# Reading a nanobody interface on an Lrp family regulator

A leucine in a loop just beyond a helix is the landmark of this binding site, a hydrophobic side chain among polar and charged neighbours. It belongs to our target, a DNA-binding Lrp family transcriptional regulator from Paracoccaceae, shown here as what may be a single domain. The binder is a nanobody, numbered sequentially along its chain. All structures and outcomes here come from computational prediction and scoring of the interface, with nothing measured.

Target sequence: MNCVFIQLRCRPGRTYEVADAIYDREFASELYSTSGEYDLMLKVYIPEDEDIGRYINERILDIPHVDRSLTTLTFRAF

Starting nanobody: QVQLQESGGGLVQAGGSLRLSCAASGSTSPFEYVGWYRQAPGKQREFVAISYDGNEEYAGSVKGRFTISRDNAKNTVYLQMNSLEPEDTAVYYCNVYQNLEGYWGQGTQVTVSA

Co-folded model of the target and the binder:
């Protein structure tokens, strides 16, 4: 399993609706609201043989009110 | 920063064709994943077509009638819609993913009259 972090930018006033949709889909191990350019931070474990872009997009592309995502790859936990 | 602009929607008679475009400004790389989704009034947003890694997938209701394609030189994604039916009436949205970033468009209206 590869650990990645995904930040989502949501339309103004819609962050909790997006968070509820993420929570209900049960693919993120952790979900936080954040300050800055993005509104949500997700921690996600992805199988090593999966295409990361496809795995992520299949799970978030049909969520209303998301207008940008950023995926941060990780290499090693300390 | 990538901005997406959908266009090509409009009013068409049943049996007709439309070609939707999704132009990405600010992009310097080919798209890794592209998708089209649609939402009819009072319905949930639904998958239409995706293209990634040399593969294409379509919703069963549009397979054989719609074709997703790209022009990397123009940073543009297309949805060719043939044999349109009134049930295809919806707002159509595009999405792209590249360089670990995902972007969504604002949508374009397609209306198919009987």
């Amino acid at each position: 399993m590869n650990c990645v972090f995904i930040q989502l930018r949501c339309r103004p006033g819609r962050t909790y609706e997006v968070a509820d949709a993420i929570y209900d889909r049960e693919f993120a191990s952790e979900l936080y609201s954040t300050s800055g350019e993005y509104d949500l931070m997700l921690k996600v474990y992805i199988p090593e043989d999966e295409d990361i872009g496809r795995y992520i997009n299949e799970r978030i592309l049909d969520i209303p009110h998301v207008d940008r995502s950023l995926t941060t790859l990780t290499f090693r936990a300390f | 920063q990538v901005q997406l602009q959908e266009s090509g929607g409009g009013l068409v008679q049943a049996g007709g064709s439309l070609r939707l475009s999704c132009a990405a400004s600010g992009s310097t790389s080919p798209f890794e994943y592209v998708g089209w989704y649609r939402q009819a009034p009072g319905k949930q947003r639904e998958f239409v077509a995706i293209s990634y890694d040399g593969n294409e997938e379509y919703a069963g209701s549009v397979k054989g009638r719609f074709t997703i394609s790209r022009d990397n030189a123009k940073n543009t994604v297309y949805l060719q819609m043939n044999s349109l039916e009134p049930e295809d009436t919806a707002v159509y949205y595009c999405n792209v993913y590249q360089n670990l970033e995902g972007y969504w468009g604002q949508g374009t209206q397609v209306t198919v009259s009987a």

The landmark is target Leu61. The helix before it presents Gly53, Arg54, Asn57 and Glu58, and a nearby strand runs through Arg68, Ser69 and Thr71. The nanobody's CDR3 loop lies along that strand, while its framework Trp104 packs against Ile60, Leu61 and Val66 of the target. Each variant is made from the best design so far, and its substitutions are carried forward only if it ranks higher.

## 1. Tyrosine 97 to asparagine

Binding with tyrosine 97 changed to asparagine is predicted to worsen sharply. This CDR3 tyrosine packs on target Gly53 and Asn57 and hydrogen bonds to Thr71, linking helix and strand. The variant cannot be placed reliably on the target, perhaps because asparagine is too short to span that gap.

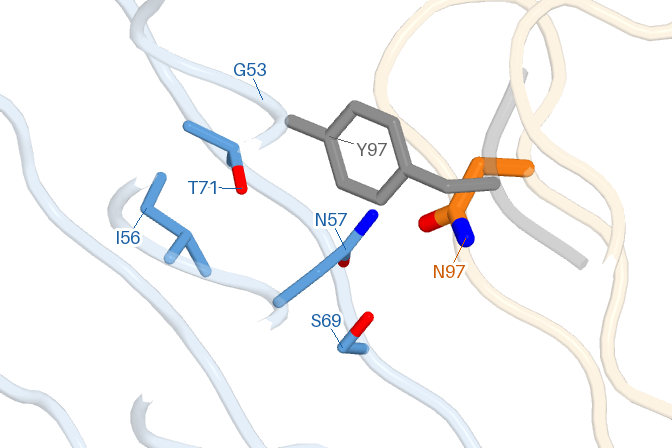
Tyrosine 97 (gray) to asparagine (orange), with target residues in blue, including Gly53, Asn57 and Thr71. These views use one predicted model apiece and draw its polar contacts as dashes; the text goes by what most predictions agree on, which may be fewer bonds.

## 2. Asparagine 95 to arginine, leucine 100 to glutamate

If asparagine 95 to arginine and leucine 100 to glutamate are tested together, they should come out far behind the best design so far. Both CDR3 substitutions put charge at hydrophobic contacts: Asn95 rests on target Leu61, and Leu100 on target Thr71 and Leu73. No dependable complex emerges, and we cannot divide the blame.

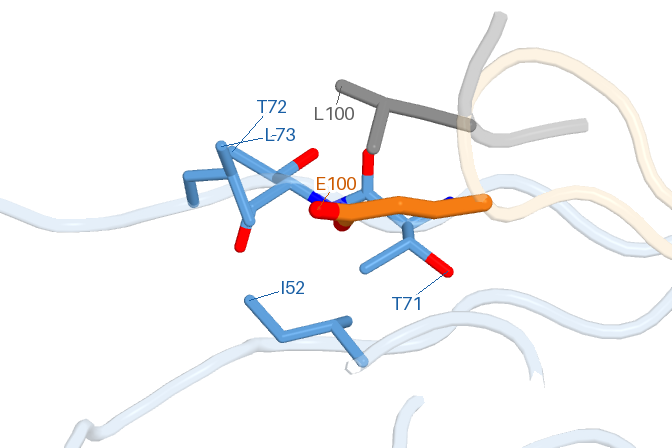
Leucine 100 to glutamate, laid onto the earlier design's pose, near target Thr71 and Leu73.

## 3. Leucine 100 to histidine

In the model, leucine 100 to histidine renders the binder much less sticky toward the target. Besides packing, Leu100 forms a backbone hydrogen bond with target Thr71. Histidine leaves the binding position uncertain; its flat, polar ring is probably a poor partner for target Leu73.

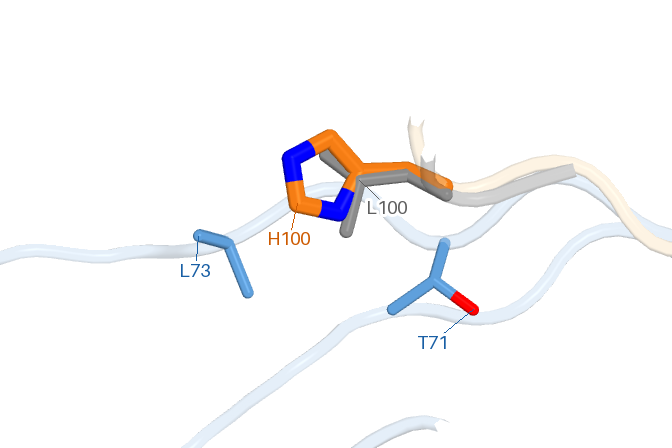
Leucine 100 to histidine, beside target Thr71 and Leu73.

## 4. Tyrosine 52 to phenylalanine

For the tyrosine 52 to phenylalanine variant, we'd expect binding on par with the best design so far. This CDR2 tyrosine packs on target Arg54 and hydrogen bonds to it. Phenylalanine loses the bond but packs on both Arg54 and Asp51, suggesting that the ring does most of the work here. Tyrosine stays.

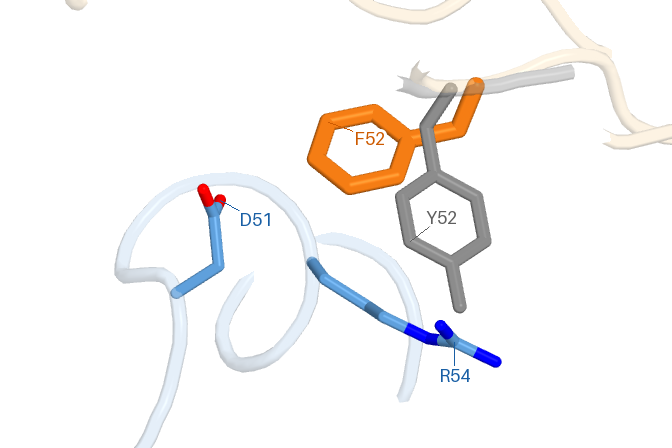
Tyrosine 52 to phenylalanine, beside target Asp51 and Arg54.

## 5. Tyrosine 97 to leucine

With tyrosine 97 changed to leucine, the predicted association deteriorates. Leucine still touches target Gly53 but loses the packing on Asn57 and the hydrogen bond to Thr71. Taken with the asparagine result, this suggests that hydrophobic bulk replaces only part of what a long ring with a polar tip provides.

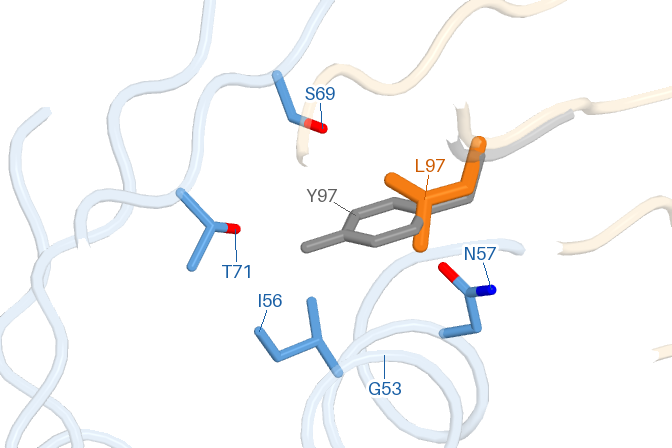
Tyrosine 97 to leucine, with target Gly53, Asn57 and Thr71.

## 6. Leucine 100 to isoleucine

Binding with leucine 100 changed to isoleucine is predicted to fall steeply. The modelled complex is too uncertain to show what becomes of the contacts with target Thr71 and Leu73. These side chains are isomers, but isoleucine branches closer to the backbone, so shape appears to matter as well as hydrophobicity.

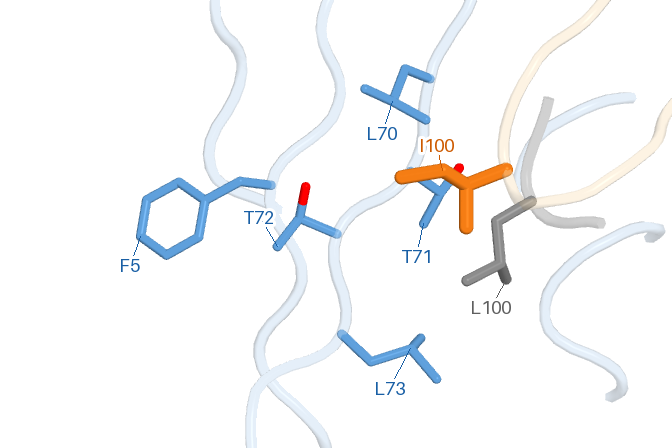
Leucine 100 to isoleucine, laid onto the earlier design's pose, near target Leu70, Thr71 and Leu73.

## 7. Leucine 100 to glycine

If leucine 100 to glycine is tested, we expect it to land far behind the best design so far. No trustworthy arrangement of the two proteins appears. Glycine has nothing to pack against target Thr71 and Leu73, and its flexibility may also loosen CDR3.

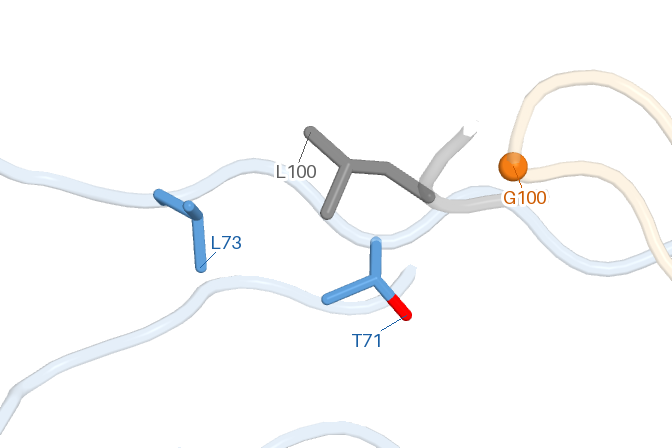
Leucine 100 to glycine, beside target Thr71 and Leu73.

## 8. Glycine 102 to serine

By computation, glycine 102 to serine makes the binder far less sticky. This CDR3 glycine hydrogen bonds through its backbone to target Ser69, bringing the chains close together. With serine, the model finds no convincing fit. Even a small side chain may crowd the pairing or disfavor the backbone shape it requires.

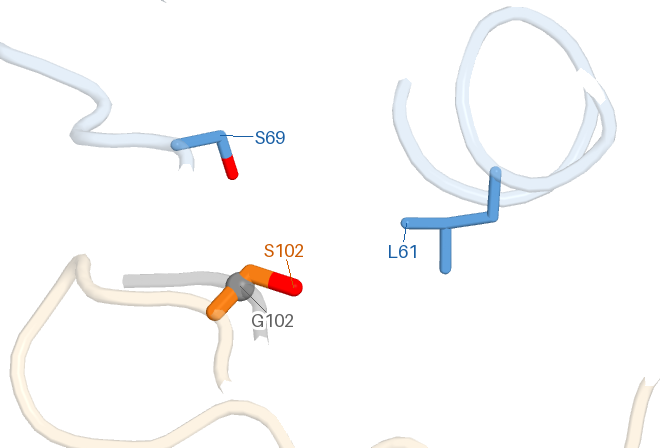
Glycine 102 to serine, near target Leu61 and Ser69.

## 9. Asparagine 95 to tyrosine

For the asparagine 95 to tyrosine variant, we'd expect stronger binding than for the best design so far. Asparagine touches only target Leu61. Tyrosine keeps that contact and also reaches target Asn57, packing on it and forming a hydrogen bond. A ring tipped with a hydroxyl seems well suited to a hydrophobic patch with a polar rim. Tyr95 is carried forward.

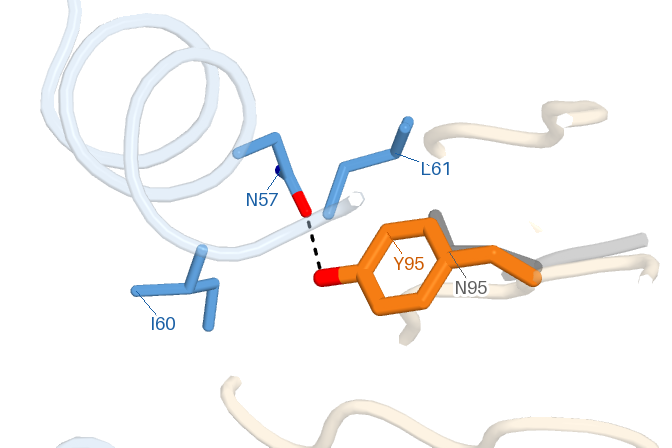
Asparagine 95 to tyrosine, with target Asn57, Ile60 and Leu61.

## 10. Glutamate 57 to arginine, tyrosine 103 to phenylalanine

With glutamate 57 changed to arginine and tyrosine 103 to phenylalanine, the modelled association seems to improve. In CDR2, the binder's Glu57 gives up a salt bridge with target Arg54, and the new arginine only grazes target Glu58. In CDR3, Phe103 packs on target Arg68 as tyrosine does. These contacts do not explain the gain, and neither substitution can be credited alone. Both are kept.

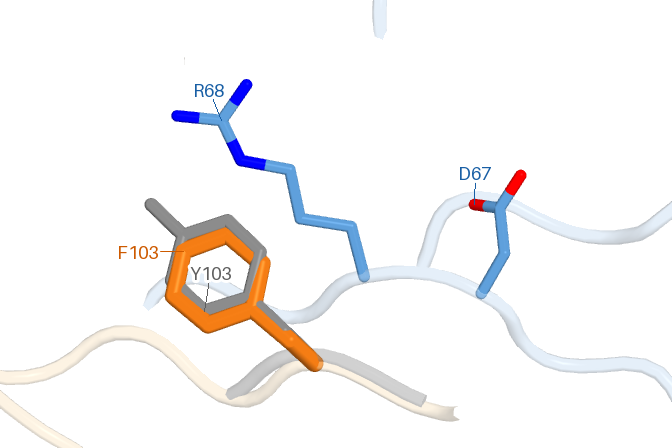
Tyrosine 103 to phenylalanine, beside target Asp67 and Arg68.

## 11. Tyrosine 52 to glutamine

Binding with tyrosine 52 changed to glutamine is computed to worsen. In the current design, Tyr52 hydrogen bonds to target Asp51 and packs on Asp51, Gly53 and Arg54. Glutamine retains only the Arg54 contact, and the binder's Tyr97 loses its bond to target Thr71. Since phenylalanine was tolerated earlier, the missing ring is the likelier cause.

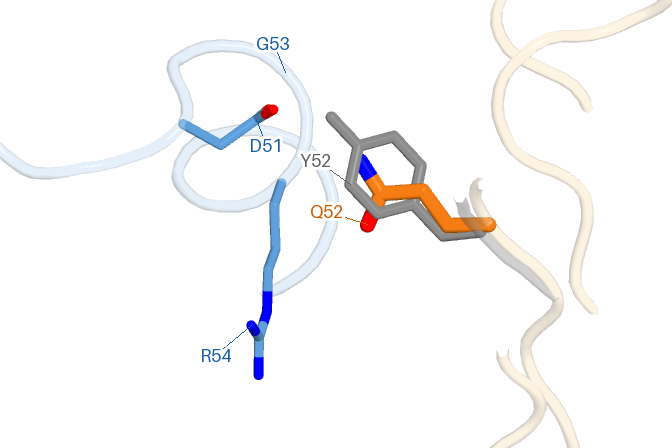
Tyrosine 52 to glutamine, with target Asp51, Gly53 and Arg54.

## 12. Tyrosine 95 to asparagine, glycine 102 to serine

Tested together, tyrosine 95 to asparagine and glycine 102 to serine should rank well below the best design so far. The first removes a ring now touching target Asn57, Ile60 and Leu61; the second alters the residue paired with target Ser69. The binder's placement becomes unreliable. Serine alone did this in variant 8, also alongside Asn95, so it is probably sufficient here.

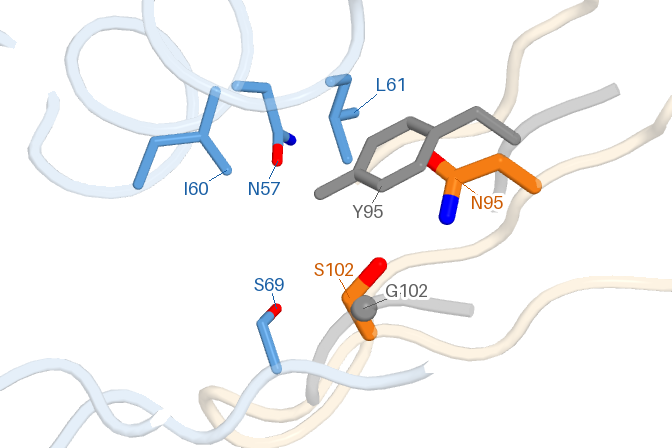
Tyrosine 95 to asparagine and glycine 102 to serine, with target Asn57, Ile60, Leu61 and Ser69.

## 13. Tyrosine 95 to phenylalanine

In the prediction, tyrosine 95 to phenylalanine leaves the binder less sticky. The ring still packs on target Asn57 and Leu61, but the hydrogen bond to Asn57 and the contact with Ile60 disappear. Only a hydroxyl separates these residues, so we infer that it contributes here.

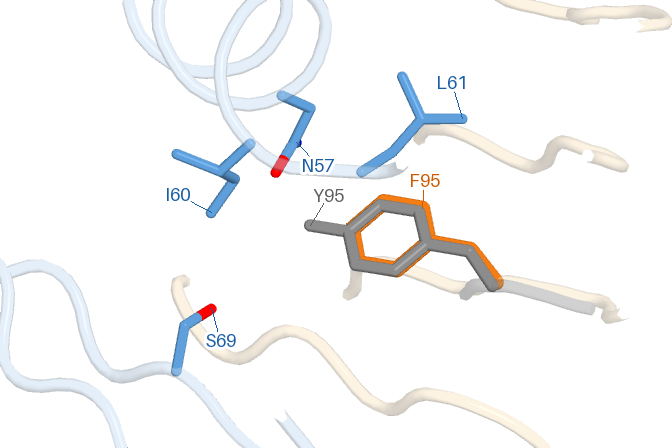
Tyrosine 95 to phenylalanine, with target Asn57, Ile60 and Leu61.

## 14. Leucine 100 to phenylalanine, glycine 102 to proline

For the variant with leucine 100 to phenylalanine and glycine 102 to proline, we'd expect much weaker binding than for the best design so far. Both positions pair with the target's backbone, at Thr71 and Ser69 respectively, and the variant yields no credible complex. Proline lacks a backbone NH to donate and phenylalanine may be too bulky, but their effects cannot be separated.

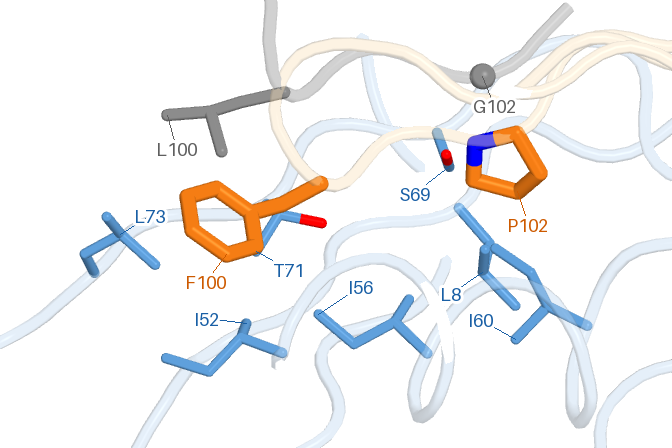
Leucine 100 to phenylalanine and glycine 102 to proline, laid onto the earlier design's pose, near target Ser69, Thr71 and Leu73.

## 15. Phenylalanine 103 to glutamine

With phenylalanine 103 changed to glutamine, the predicted association deteriorates greatly. Glutamine still packs on target Arg68, so the local contacts say little. An aromatic face can attract arginine's positive charge, an interaction glutamine would forfeit. Farther away, the binder's Tyr52 lets go of target Asp51 while its Tyr33 gains a bond there, hinting at a shifted interface.

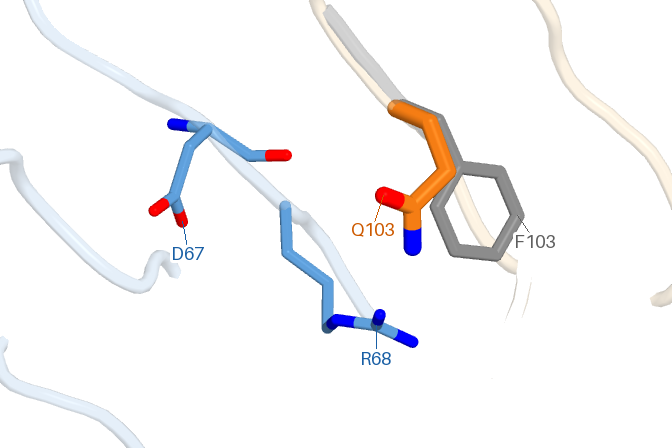
Phenylalanine 103 to glutamine, beside target Asp67 and Arg68.

## 16. Isoleucine 50 to phenylalanine

Binding with isoleucine 50 changed to phenylalanine is expected to weaken. This CDR2 isoleucine packs on target Leu61, and phenylalanine reaches Asn57 and Glu58 as well. The added contacts do not account for the loss, though the larger ring may crowd its neighbours. Touching more of the target need not mean fitting better.

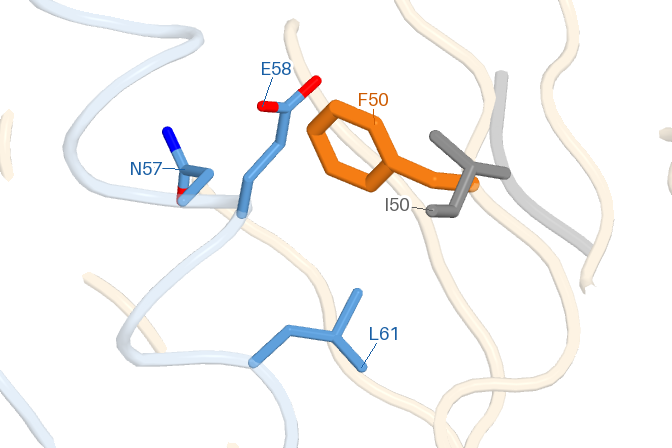
Isoleucine 50 to phenylalanine, with target Asn57, Glu58 and Leu61.

## 17. Tyrosine 33 to phenylalanine

If tyrosine 33 to phenylalanine is tested, it should come out ahead of the best design so far. In the current design, this CDR1 tyrosine packs only on target Asn57 and makes no hydrogen bond to the target. Phenylalanine adds contacts with Glu58 and Leu61, plausibly because the ring settles more easily without a hydroxyl to accommodate. Phe33 is carried forward.

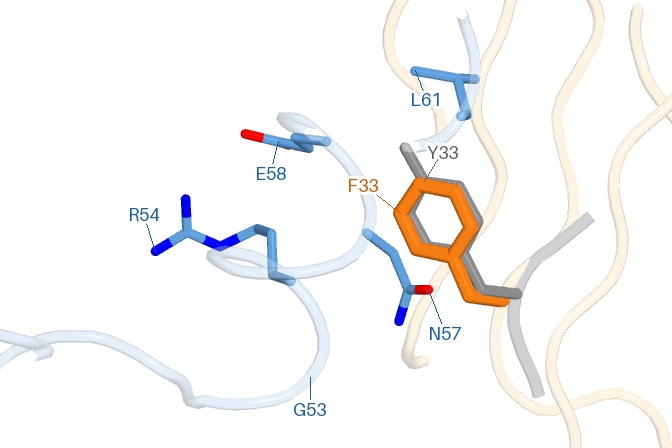
Tyrosine 33 to phenylalanine, with target Arg54, Asn57, Glu58 and Leu61.

## 18. Leucine 100 to glycine

Modelled in the updated design, leucine 100 to glycine renders the binder far less sticky. The backbone hydrogen bond with target Thr71 survives, but the packing on Thr71 and Leu73 vanishes, and the binder's Tyr97 loses its bond to Thr71. Backbone pairing apparently cannot make up for the missing side chain.

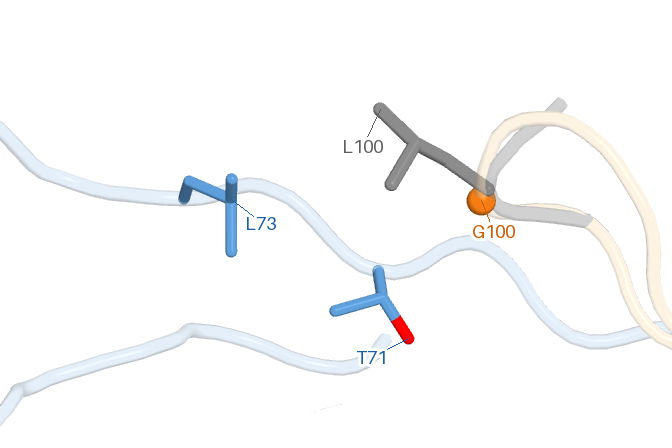
Leucine 100 to glycine, with target Thr71 and Leu73.

## The resulting design

The best design overall is variant 17, which carries Phe33, Arg57, Tyr95 and Phe103. Its interface is modelled with confidence, and it is predicted to bind far better than the starting nanobody.

Final nanobody: QVQLQESGGGLVQAGGSLRLSCAASGSTSPFEFVGWYRQAPGKQREFVAISYDGNERYAGSVKGRFTISRDNAKNTVYLQMNSLEPEDTAVYYCYVYQNLEGFWGQGTQVTVSA

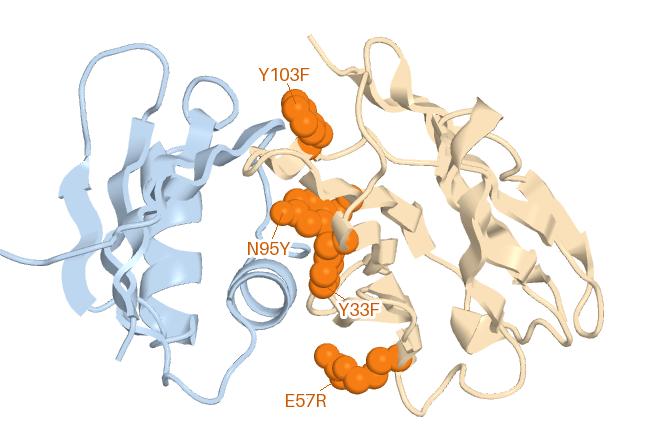
The whole final complex, with the target pale blue, the binder pale orange, and side chains that differ from the start as orange spheres.

## What this target wants

Along the target's strand, the predictions favor a closely paired CDR3: leucine at binder position 100 against Thr71 and Leu73, glycine at 102 against Ser69, and an aromatic ring at 103 against Arg68. Every variant altering position 100 or 102 fares far worse, even with isoleucine or serine.

Around target Leu61 and the adjoining helix, they favor phenylalanine at binder position 33, isoleucine over phenylalanine at 50, and an aromatic ring at 52. Tyrosine is preferred at 95 and 97, where it hydrogen bonds to target Asn57 and Thr71 respectively. The binder's Arg57 ends in a salt bridge with target Glu58, although its individual benefit is unknown. Binder Trp104 and Tyr37 also pack on target Leu61, and binder Glu101 pairs with target Arg68, but these positions are never varied.

The predictions argue against exchanging the rings at binder positions 52, 97 and 103 for amides, adding bulk at 50, or disturbing the residues that pair with the strand. They also favor judging each hydroxyl by its surroundings: removing it helps at position 33, makes little difference at 52 and hurts at 95.